# Refining a nanobody against PemK

The binder covers a largely nonpolar patch at the C-terminal end of the growth inhibitor PemK from Micromonosporaceae, together with neighbouring strands and loops that carry charged side chains. Every structure and binding effect described here is a computational prediction, and none was measured.

Target sequence: MIRGEVYEYTIGNLRARIVVVSANPYNPQRATFAVILGADVPTPKSPSLVPLAAGDPTRGTIDMTRLRPLTRENLGARIGRLTRTTLVAVDDALRTYLGL

Starting nanobody (VHH): QVQLQESGGGLVQAGGSLRLSCAASGSTSSILLRGWYRQAPGKEREFVAGILNKIMTLYADSVKGRFTISRDNDTVYLQMNSLKPEDTAVYYCAAKVPDPFRYGVLIVYWGQGTQVTVSS

Structure prediction before any mutation:
């Protein structure tokens, strides 16, 4: 499991797509993810929202305000990995949201 | 509401060690980030170390390899080793909680600060 990887994930009884934003190198399931809002969800301009681009493995918008610990039992199929450009935007959004 | 109580500051010689503690009480289950910031005279407050989602540690480049953040329940610790005079500052613990009413906003709770002085 690597930062920037996109997975299917189960939240309660709902399916979602998530991106790994930080990972524990000693235990892969001890990672933090952000939720990807579907392309059909209206999203305002915000420094905490990162739109996915054509080169990314899925469509939608990454929401840095929806950070969760990853639970392996809820983890589904690996979809792909963000482009480098999108991952830089995620890093910037994460630093801004968390005040680092 | 979150209340933070800091302890462990003091005077230490360069090369020495200190351990800071920060106990949290109140509505602690919603805390997204627990961390330490510091402010030296004439400078702005800067991030030192933090724990995201209770599991992922984060460090400023200036302290990597020397400082270790850890958590035991609602108490967060900062072990500061190999201290330098440049580490002299007031250290503040912080808890950042998503605001339930304002999208994308974190409410920040601060401790009162504890002085760390590193003599050469």
């Amino acid at each position: 499991m690597i930062r920037g990887e996109v997975y299917e994930y189960t939240i309660g009884n709902l399916r979602a797509r998530i991106v790994v934003v930080s990972a524990n190198p000693y235990n892969p399931q001890r990672a933090t993810f952000a939720v990807i809002l579907g392309a059909d969800v209206p999203t305002p301009k915000s420094p905490s929202l990162v739109p996915l681009a054509a080169g990314d493995p899925t469509r939608g918008t990454i929401d840095m305000t929806r950070l969760r610990p990853l639970t392996r039992e809820n983890l589904g199929a690996r979809i792909g990995r963000l482009t480098r450009t999108t991952l830089v935007a995620v890093d910037d959004a994460l630093r801004t949201y968390l005040g680092l | 509401q979150v209340q933070l109580q800091e302890s462990g500051g003091g005077l230490v010689q360069a090369g020495g060690s200190l351990r800071l503690s920060c106990a949290a009480s109140g509505s602690t289950s919603s805390i997204l980030l627990r961390g330490w910031y510091r402010q030296a005279p004439g400078k702005e407050r800067e991030f030192v170390a933090g724990i995201l989602n209770k599991i992922m540690t984060l460090y400023a480049d200036s302290v990597k390899g020397r400082f270790t953040i850890s958590r035991d329940n609602d108490t967060v610790y900062l072990q500061m080793n190999s201290l330098k005079p440049e580490d002299t500052a007031v250290y503040y613990c912080a808890a950042k909680v998503p605001d339930p009413f304002r999208y994308g906003v974190l409410i920040v709770y601060w401790g009162q600060g504890t002085q760390v002085t590193v003599s050469s």

Residues are numbered sequentially along each chain, without an antibody numbering scheme. Each mutant is built on the best design so far, called the template, and compared with it. All substitutions are in the binder.

## Mutant 1: positions 32 and 33

With glycine in place of Leu32 and methionine in place of Leu33, both in CDR1, predicted affinity falls. In the template, Leu32 rests against target Tyr97 and Leu98, while Leu33 only grazes target Leu98 and Leu100. The mutant has no reliable binding pose. Glycine removes a nonpolar side chain and loosens the backbone, a plausible cause, although the methionine may contribute.

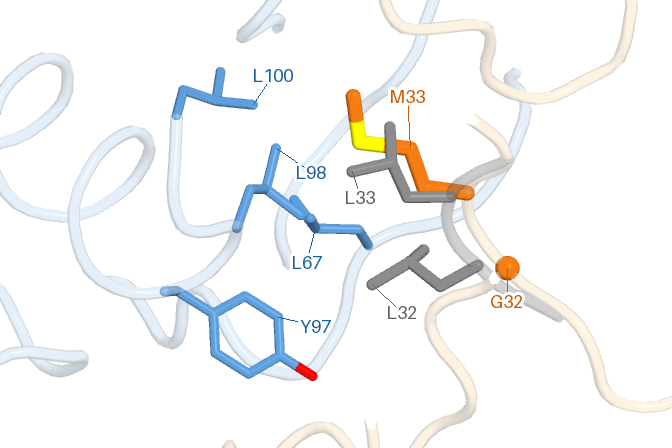
Gly32 and Met33 overlaid on the template pose near target Tyr97, Leu98 and Leu100, with old side chains gray, new ones orange and target residues blue. In every panel, a dashed line is a polar contact in that particular model; the description keeps to bonds found in a majority of the models.

## Mutant 2: position 57

Proline in place of Thr57 is predicted to improve binding. Neither residue keeps a steady hold on the target, so contacts do not explain the gain. Proline restricts backbone rotation and may stiffen CDR2 in a useful shape. This mutant becomes the template.

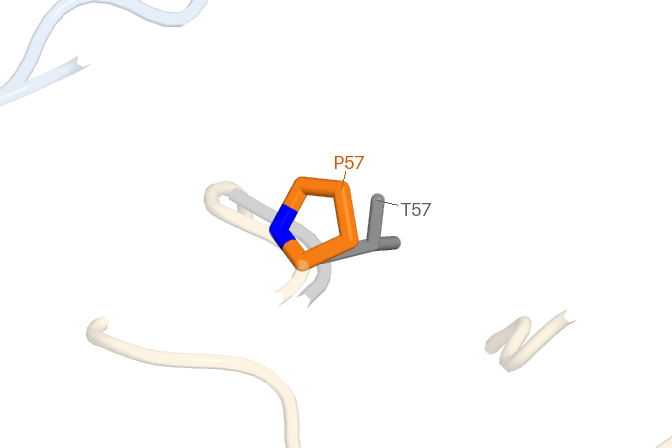
Proline in place of Thr57, with no target residue near enough to draw.

## Mutant 3: positions 96 and 103

Methionine in place of Lys96 and serine in place of Tyr103, both in CDR3, greatly underperform in silico. In the template, Lys96 hydrogen-bonds to the backbone of target Leu98 and Gly99, and Tyr103 bonds to target Asp63 while leaning on Thr65. The mutant cannot be placed with confidence. Methionine lacks lysine's hydrogen-bond donor and serine lacks tyrosine's reach, but their effects cannot be separated.

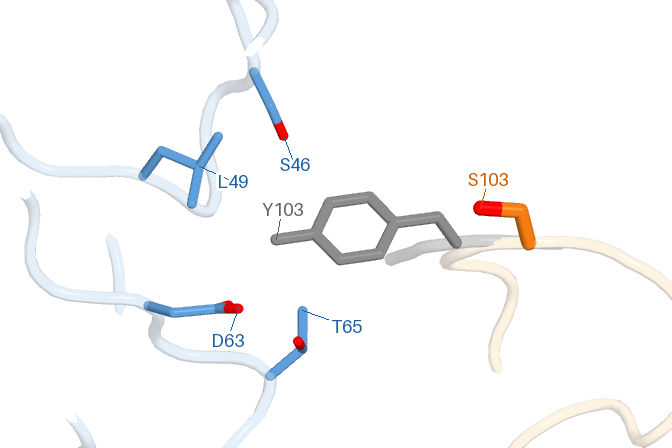
Ser103 overlaid on the template pose near target Asp63 and Thr65.

## Mutant 4: position 106

Predicted affinity falls sharply with tryptophan in place of Leu106. This CDR3 leucine sits against target Tyr97 and Leu98, and no dependable pose emerges once it is replaced. Both side chains are hydrophobic, so the likely problem is fitting a broad, rigid ring into a space suited to leucine.

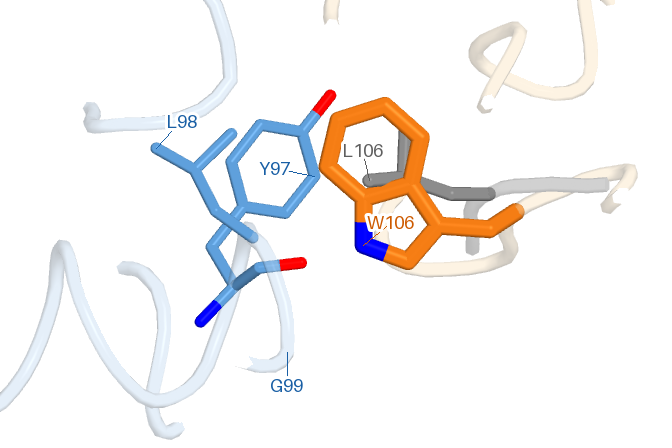
Trp106 overlaid on the template pose beside target Tyr97, Leu98 and Gly99.

## Mutant 5: positions 52 and 55

A mutant with glutamine in place of Leu52 and aspartate in place of Ile55 is predicted to bind much worse. In the template's CDR2, Leu52 meets target Leu67 and Leu98, and Ile55 lies against target Arg30 and Pro69. The new pose is uncertain. Polar groups are costly to bury against nonpolar surfaces, and the nearby arginine apparently offers aspartate too little to rescue the pair.

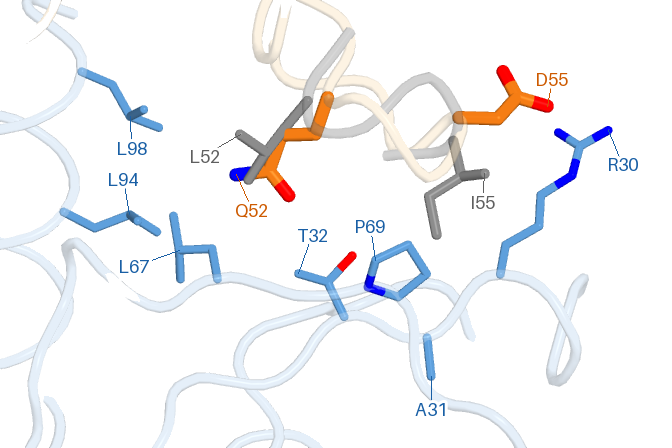
Gln52 and Asp55 overlaid on the template pose near target Arg30, Leu67, Pro69 and Leu98.

## Mutant 6: positions 103 and 104

Aspartate in place of Tyr103, with threonine in place of Gly104, is inferior by the score. The template's Tyr103 bonds to target Asp63, and Gly104 brushes target Ser48, Thr65 and Tyr97. No trustworthy pose results. Aspartate could be repelled by Asp63, or threonine could restrict a bend in CDR3 that glycine permits.

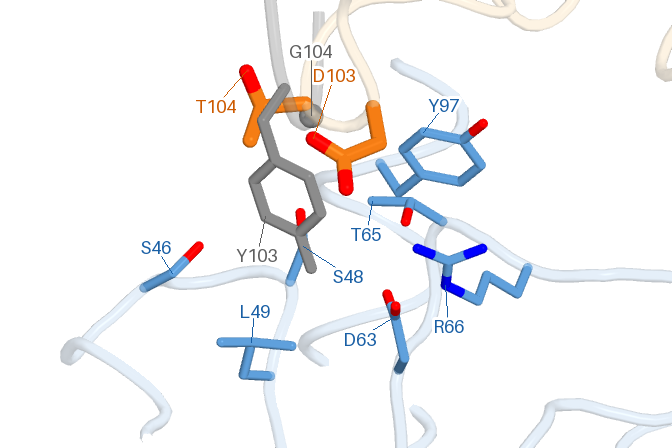
Asp103 and Thr104 near target Ser48, Asp63, Thr65 and Tyr97.

## Mutant 7: positions 103 and 106

Glutamine in place of Tyr103 and tyrosine in place of Leu106 are predicted to impair binding severely. The original residues engage target Asp63 and Thr65, and target Tyr97 and Leu98, respectively; the mutant's contacts cannot be assigned reliably. The result echoes mutant 4 and fits a poor tolerance for rings at 106, though glutamine may share the blame.

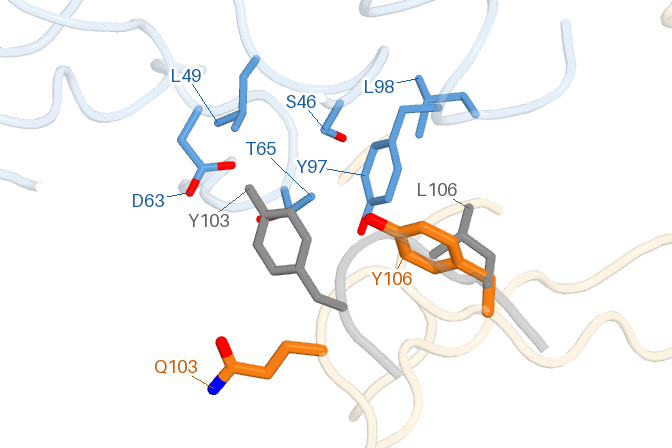
Gln103 and Tyr106 overlaid on the template pose near target Asp63, Thr65, Tyr97 and Leu98.

## Mutant 8: positions 55 and 58

With methionine in place of Ile55 and valine in place of Leu58, the design underperforms in silico. Met55 keeps isoleucine's contact with target Arg30 but loses Pro69, while Val58 still reaches target Leu100. Elsewhere, binder Asn53 loses a hydrogen bond to the backbone of target Leu67, and binder Tyr103 leaves target Thr65. Even conservative substitutions, it seems, can loosen the fit of CDR2.

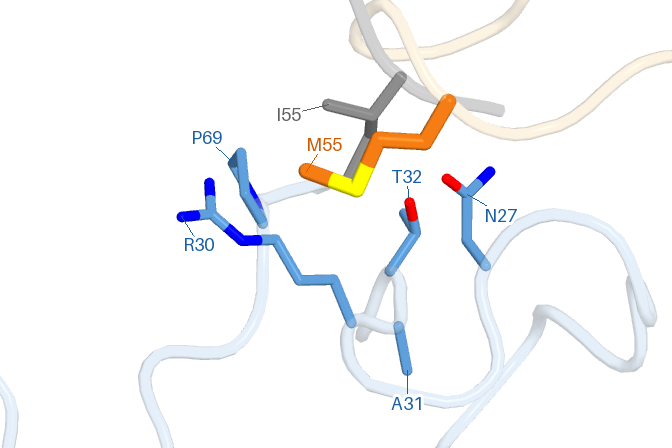
Methionine in place of Ile55 near target Arg30, Thr32 and Pro69.

## Mutant 9: position 56

Histidine in place of Met56 leaves predicted affinity about the same. Methionine touches target Ser22. Histidine keeps that contact, extends to target Ala23 and Tyr26, and hydrogen-bonds to the Ala23 backbone. The cost of stripping water from the polar ring may offset these gains. The template keeps methionine.

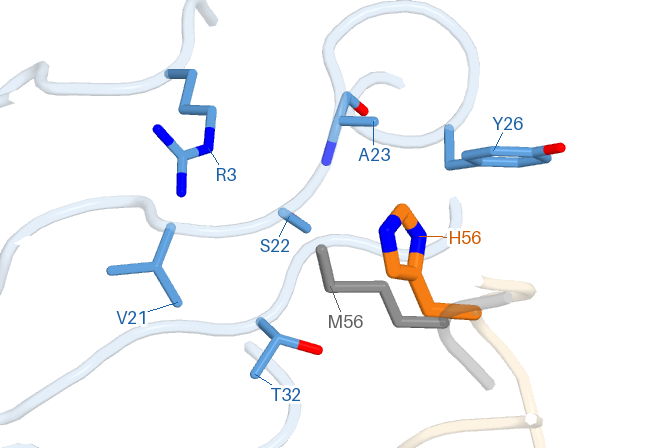
Histidine in place of Met56 beside target Ser22, Ala23 and Tyr26.

## Mutant 10: position 103

Proline in place of Tyr103 is level with the template by the score. Tyrosine's contacts with target Asp63 and Thr65 disappear, and CDR2 shifts its grip. Binder Leu52 and Asn53 release target Leu67, Asn53 bonds to target Arg30 and Thr32 instead, and binder Lys54 approaches the similarly charged Arg30. The tyrosine thus appears dispensable, so its loss alone is a weak explanation for mutants 3, 6 and 7. The template is unchanged.

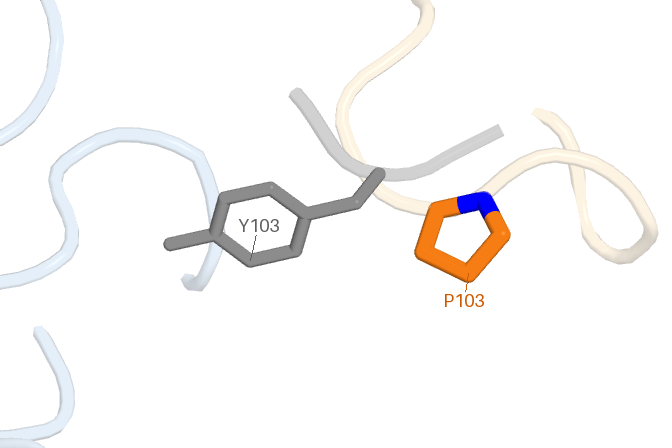
Proline in place of Tyr103, with the old binder overlaid on the new pose and no target residue near enough to draw.

## Mutant 11: positions 33 and 96

Predicted affinity falls steeply with methionine in place of Leu33 and arginine in place of Lys96. Leu33 only skims the target, whereas Lys96 bonds to the backbone of target Leu98 and Gly99. The mutant finds no convincing pose. Arginine preserves the charge, but its wide, flat tip may not fit where lysine's compact one does. Met33, also present in mutant 1, remains a suspect.

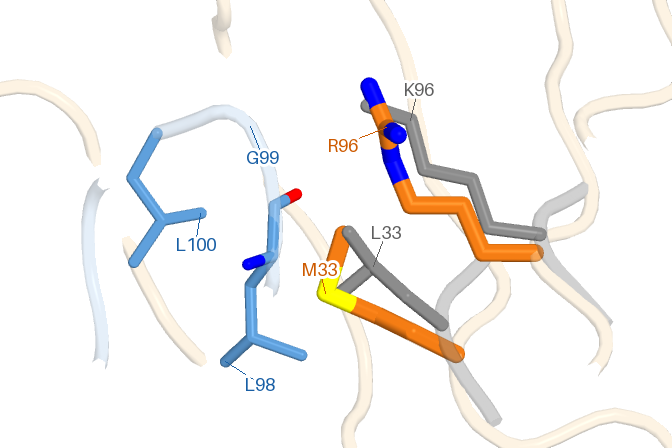
Met33 and Arg96 near target Leu98, Gly99 and Leu100.

## Mutant 12: positions 34 and 103

Methionine in place of Arg34 and arginine in place of Tyr103 together outperform the template in silico. Position 34, in CDR1, makes no lasting target contact before or after. Arg103 replaces tyrosine's hydrogen bond to target Asp63 with a salt bridge, though it also nears the positive target Arg66. Binder Met56 gains target Ala23, while binder Leu52 and Asn53 release target Leu67. The salt bridge is an appealing explanation, but Met34 could act indirectly. Both substitutions enter the template.

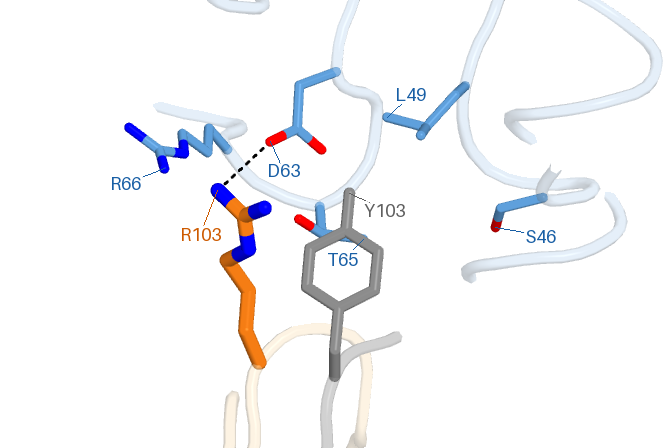
Arginine in place of Tyr103 near target Asp63, Thr65 and Arg66.

## Mutant 13: positions 53 and 56

With leucine in place of Asn53 and histidine in place of Met56, predicted affinity rises sharply. In the template, Asn53 hydrogen-bonds to target Arg30 and Thr32; leucine instead nestles against target Thr32, Leu67, Arg68 and Pro69. His56 keeps methionine's contacts with target Ser22 and Tyr26 and hydrogen-bonds to the Ala23 backbone. Nearby, binder Ile55 gains target Thr32 and Pro69, and binder Pro57 reaches target Arg30.

Histidine alone was neutral on an earlier template, which suggests that burying leucine drives the gain, although the two may cooperate. Both are carried forward.

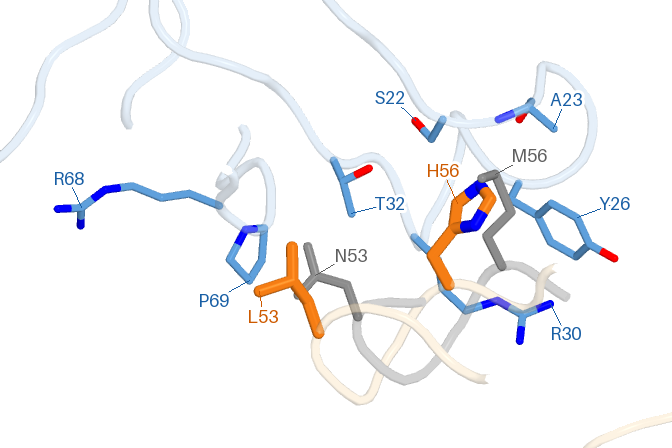
Leu53 and His56 among target Ser22, Ala23, Tyr26, Thr32, Arg68 and Pro69.

## Mutant 14: positions 32 and 56

Tryptophan in place of both Leu32 and His56 is far inferior by the score. The template uses Leu32 against target Tyr97 and Leu98, and His56 against target Ser22, Ala23 and Tyr26. The mutant's placement is unreliable. Either large ring could crowd its site.

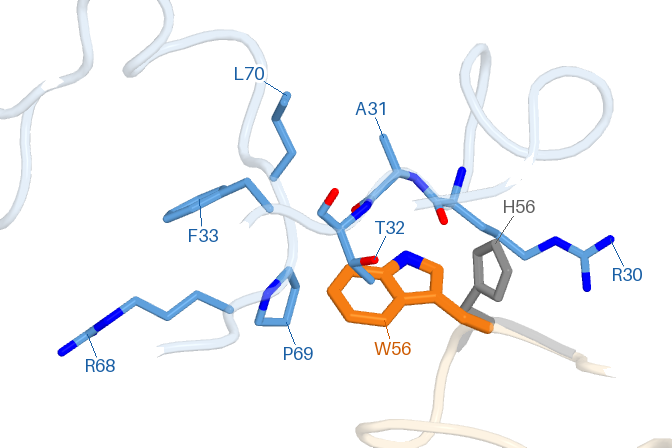
Trp56 overlaid on the template pose near target Arg30, Thr32, Arg68 and Pro69.

## Mutant 15: positions 52 and 59

Phenylalanine in place of Leu52, with serine in place of Tyr59, is predicted to bind far worse. Phe52 adds target Thr32 and Leu67 to leucine's contact with Leu98, while Ser59 gives up a faint touch on target Tyr26. Binder His56 gains hydrogen bonds to target Arg30 and Thr32, but binder Leu53 loses target Pro69, and binder Ile55 loses target Thr32 and Pro69. The ring may win its contacts by displacing its neighbours, though serine's role is unresolved.

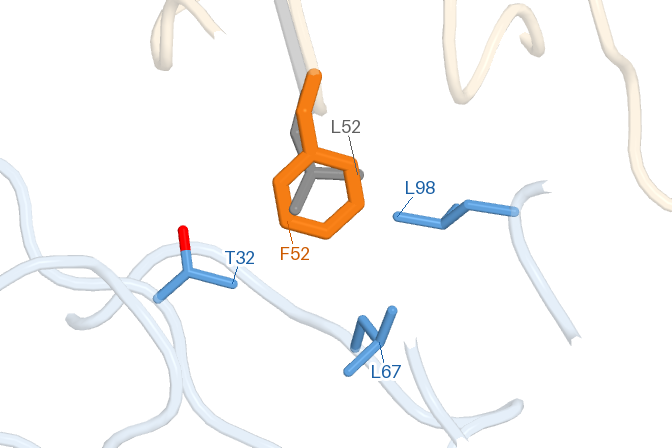
Phenylalanine in place of Leu52 beside target Thr32, Leu67 and Leu98.

## Mutant 16: positions 32 and 103

Valine in place of Leu32 and leucine in place of Arg103 underperform badly in silico. The shorter valine loses target Tyr97 and hardly reaches Leu98. Leu103 cannot form the salt bridge to target Asp63 and makes no persistent contact. Either loss, or both, could account for the drop.

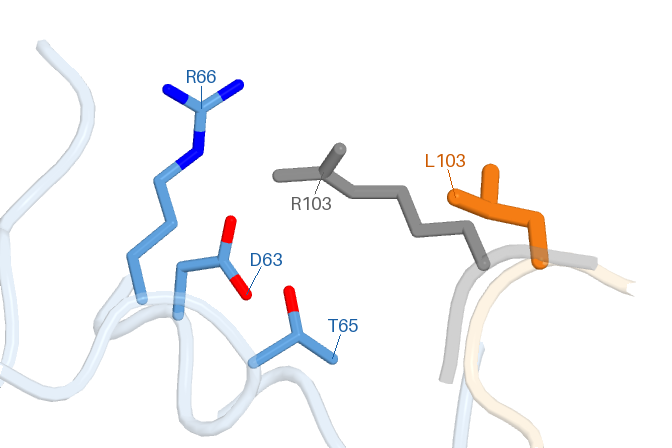
Leucine in place of Arg103 near target Asp63, Thr65 and Arg66.

## Mutant 17: position 58

Glutamine in place of Leu58 is predicted to impair binding greatly. This CDR2 leucine only lightly touches target Leu98 and Leu100, yet the mutant has no credible pose. Such slight contacts hardly explain the result. Leucine may seal the edge of the nonpolar patch or support the binder's own structure.

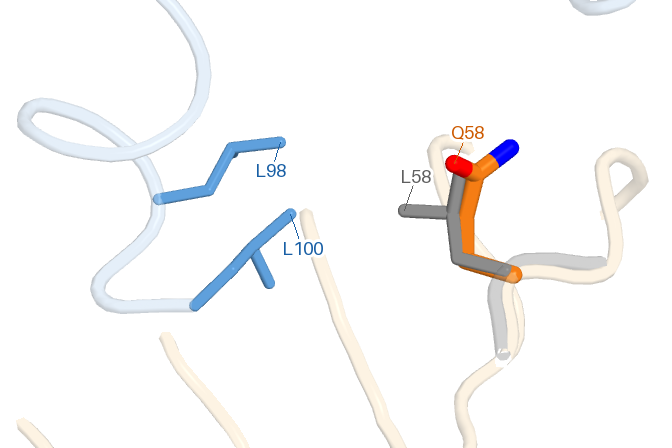
Gln58 overlaid on the template pose near target Leu98 and Leu100.

## Mutant 18: positions 55 and 103

Predicted affinity falls with leucine in place of Ile55 and glutamate in place of Arg103. Leu55 retains target Arg30 but loses Thr32 and Pro69, so isoleucine's branching pattern may matter. Glu103 has no steady partner, as expected when an acid replaces the base that paired with target Asp63. Their separate costs are unknown.

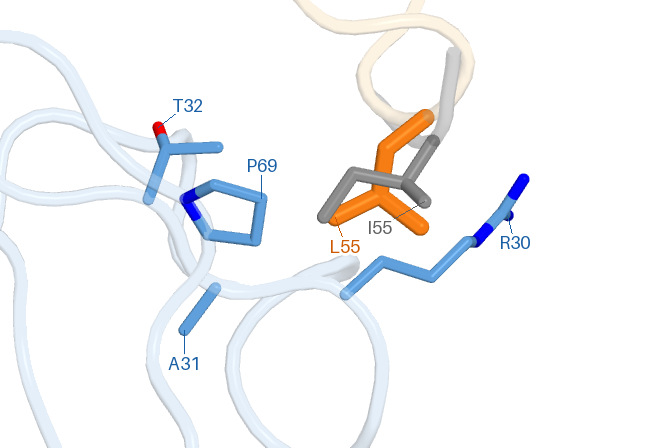
Leucine in place of Ile55 near target Arg30, Thr32 and Pro69.

## Mutant 19: positions 53 and 104

A mutant with arginine in place of Leu53 and isoleucine in place of Gly104 is predicted to bind much worse. The template's Leu53 lies against target Thr32, Leu67, Arg68 and Pro69, and Gly104 grazes target Thr65 and Tyr97. The new pose is unresolved. Arginine would bring positive charge into a largely nonpolar site beside Arg68, and isoleucine could strain CDR3.

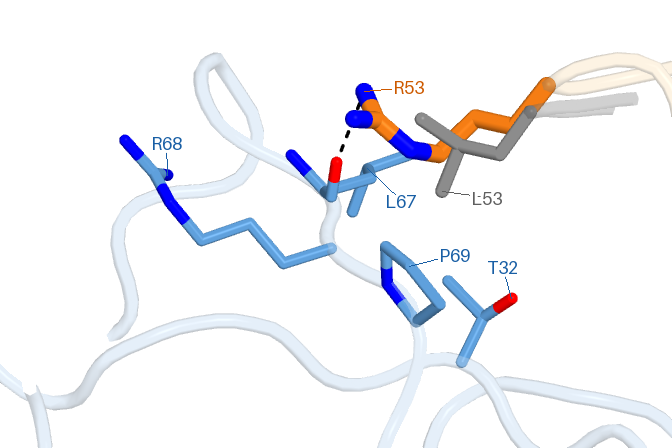
Arg53 overlaid on the template pose near target Thr32, Leu67, Arg68 and Pro69.

## The resulting design

Mutant 13 is the best overall. It carries Met34, Leu53, His56, Pro57 and Arg103, has a confidently modelled interface, and is predicted to bind far better than the starting nanobody.

Final sequence: QVQLQESGGGLVQAGGSLRLSCAASGSTSSILLMGWYRQAPGKEREFVAGILLKIHPLYADSVKGRFTISRDNDTVYLQMNSLKPEDTAVYYCAAKVPDPFRRGVLIVYWGQGTQVTVSS

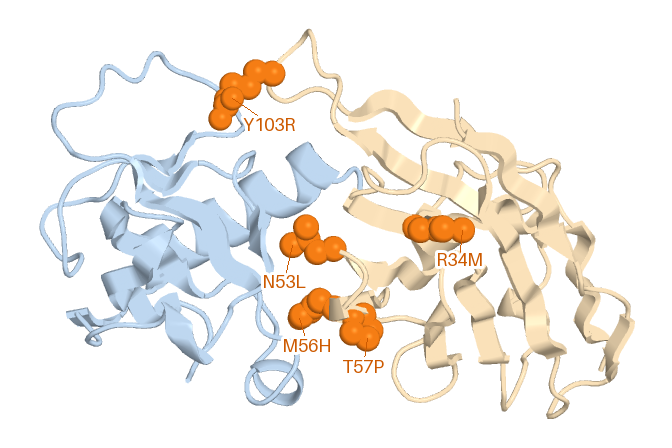
The final complex, with the target pale blue, the binder pale orange and side chains that differ from the start as orange spheres.

## What this target wants from a binder

Around target Tyr97, Leu98 and Leu100, the predictions favor leucines at binder positions 32, 52, 58 and 106. Binder Lys96 and framework Tyr37 hydrogen-bond to the backbone of this stretch, and framework Phe47 covers target Leu100, although neither framework residue was varied.

The patch around target Thr32 and Pro69 favors branched nonpolar side chains, namely binder Leu53 and Ile55. Beside them, binder Pro57 is favored and ends up against target Tyr26 and Arg30, while position 56 accepts methionine or histidine. At binder position 103, the best design uses arginine to pair with target Asp63.

The predictions argue against aromatic rings at binder positions 32, 52 and 106, shorter side chains at 32, polar or charged ones at 52, 53, 55 and 58, acids at 103, and replacing Lys96 or Gly104. The warnings about tryptophan at 106 and glutamine at 58 rest on single substitutions; the others come from pairs and are less certain.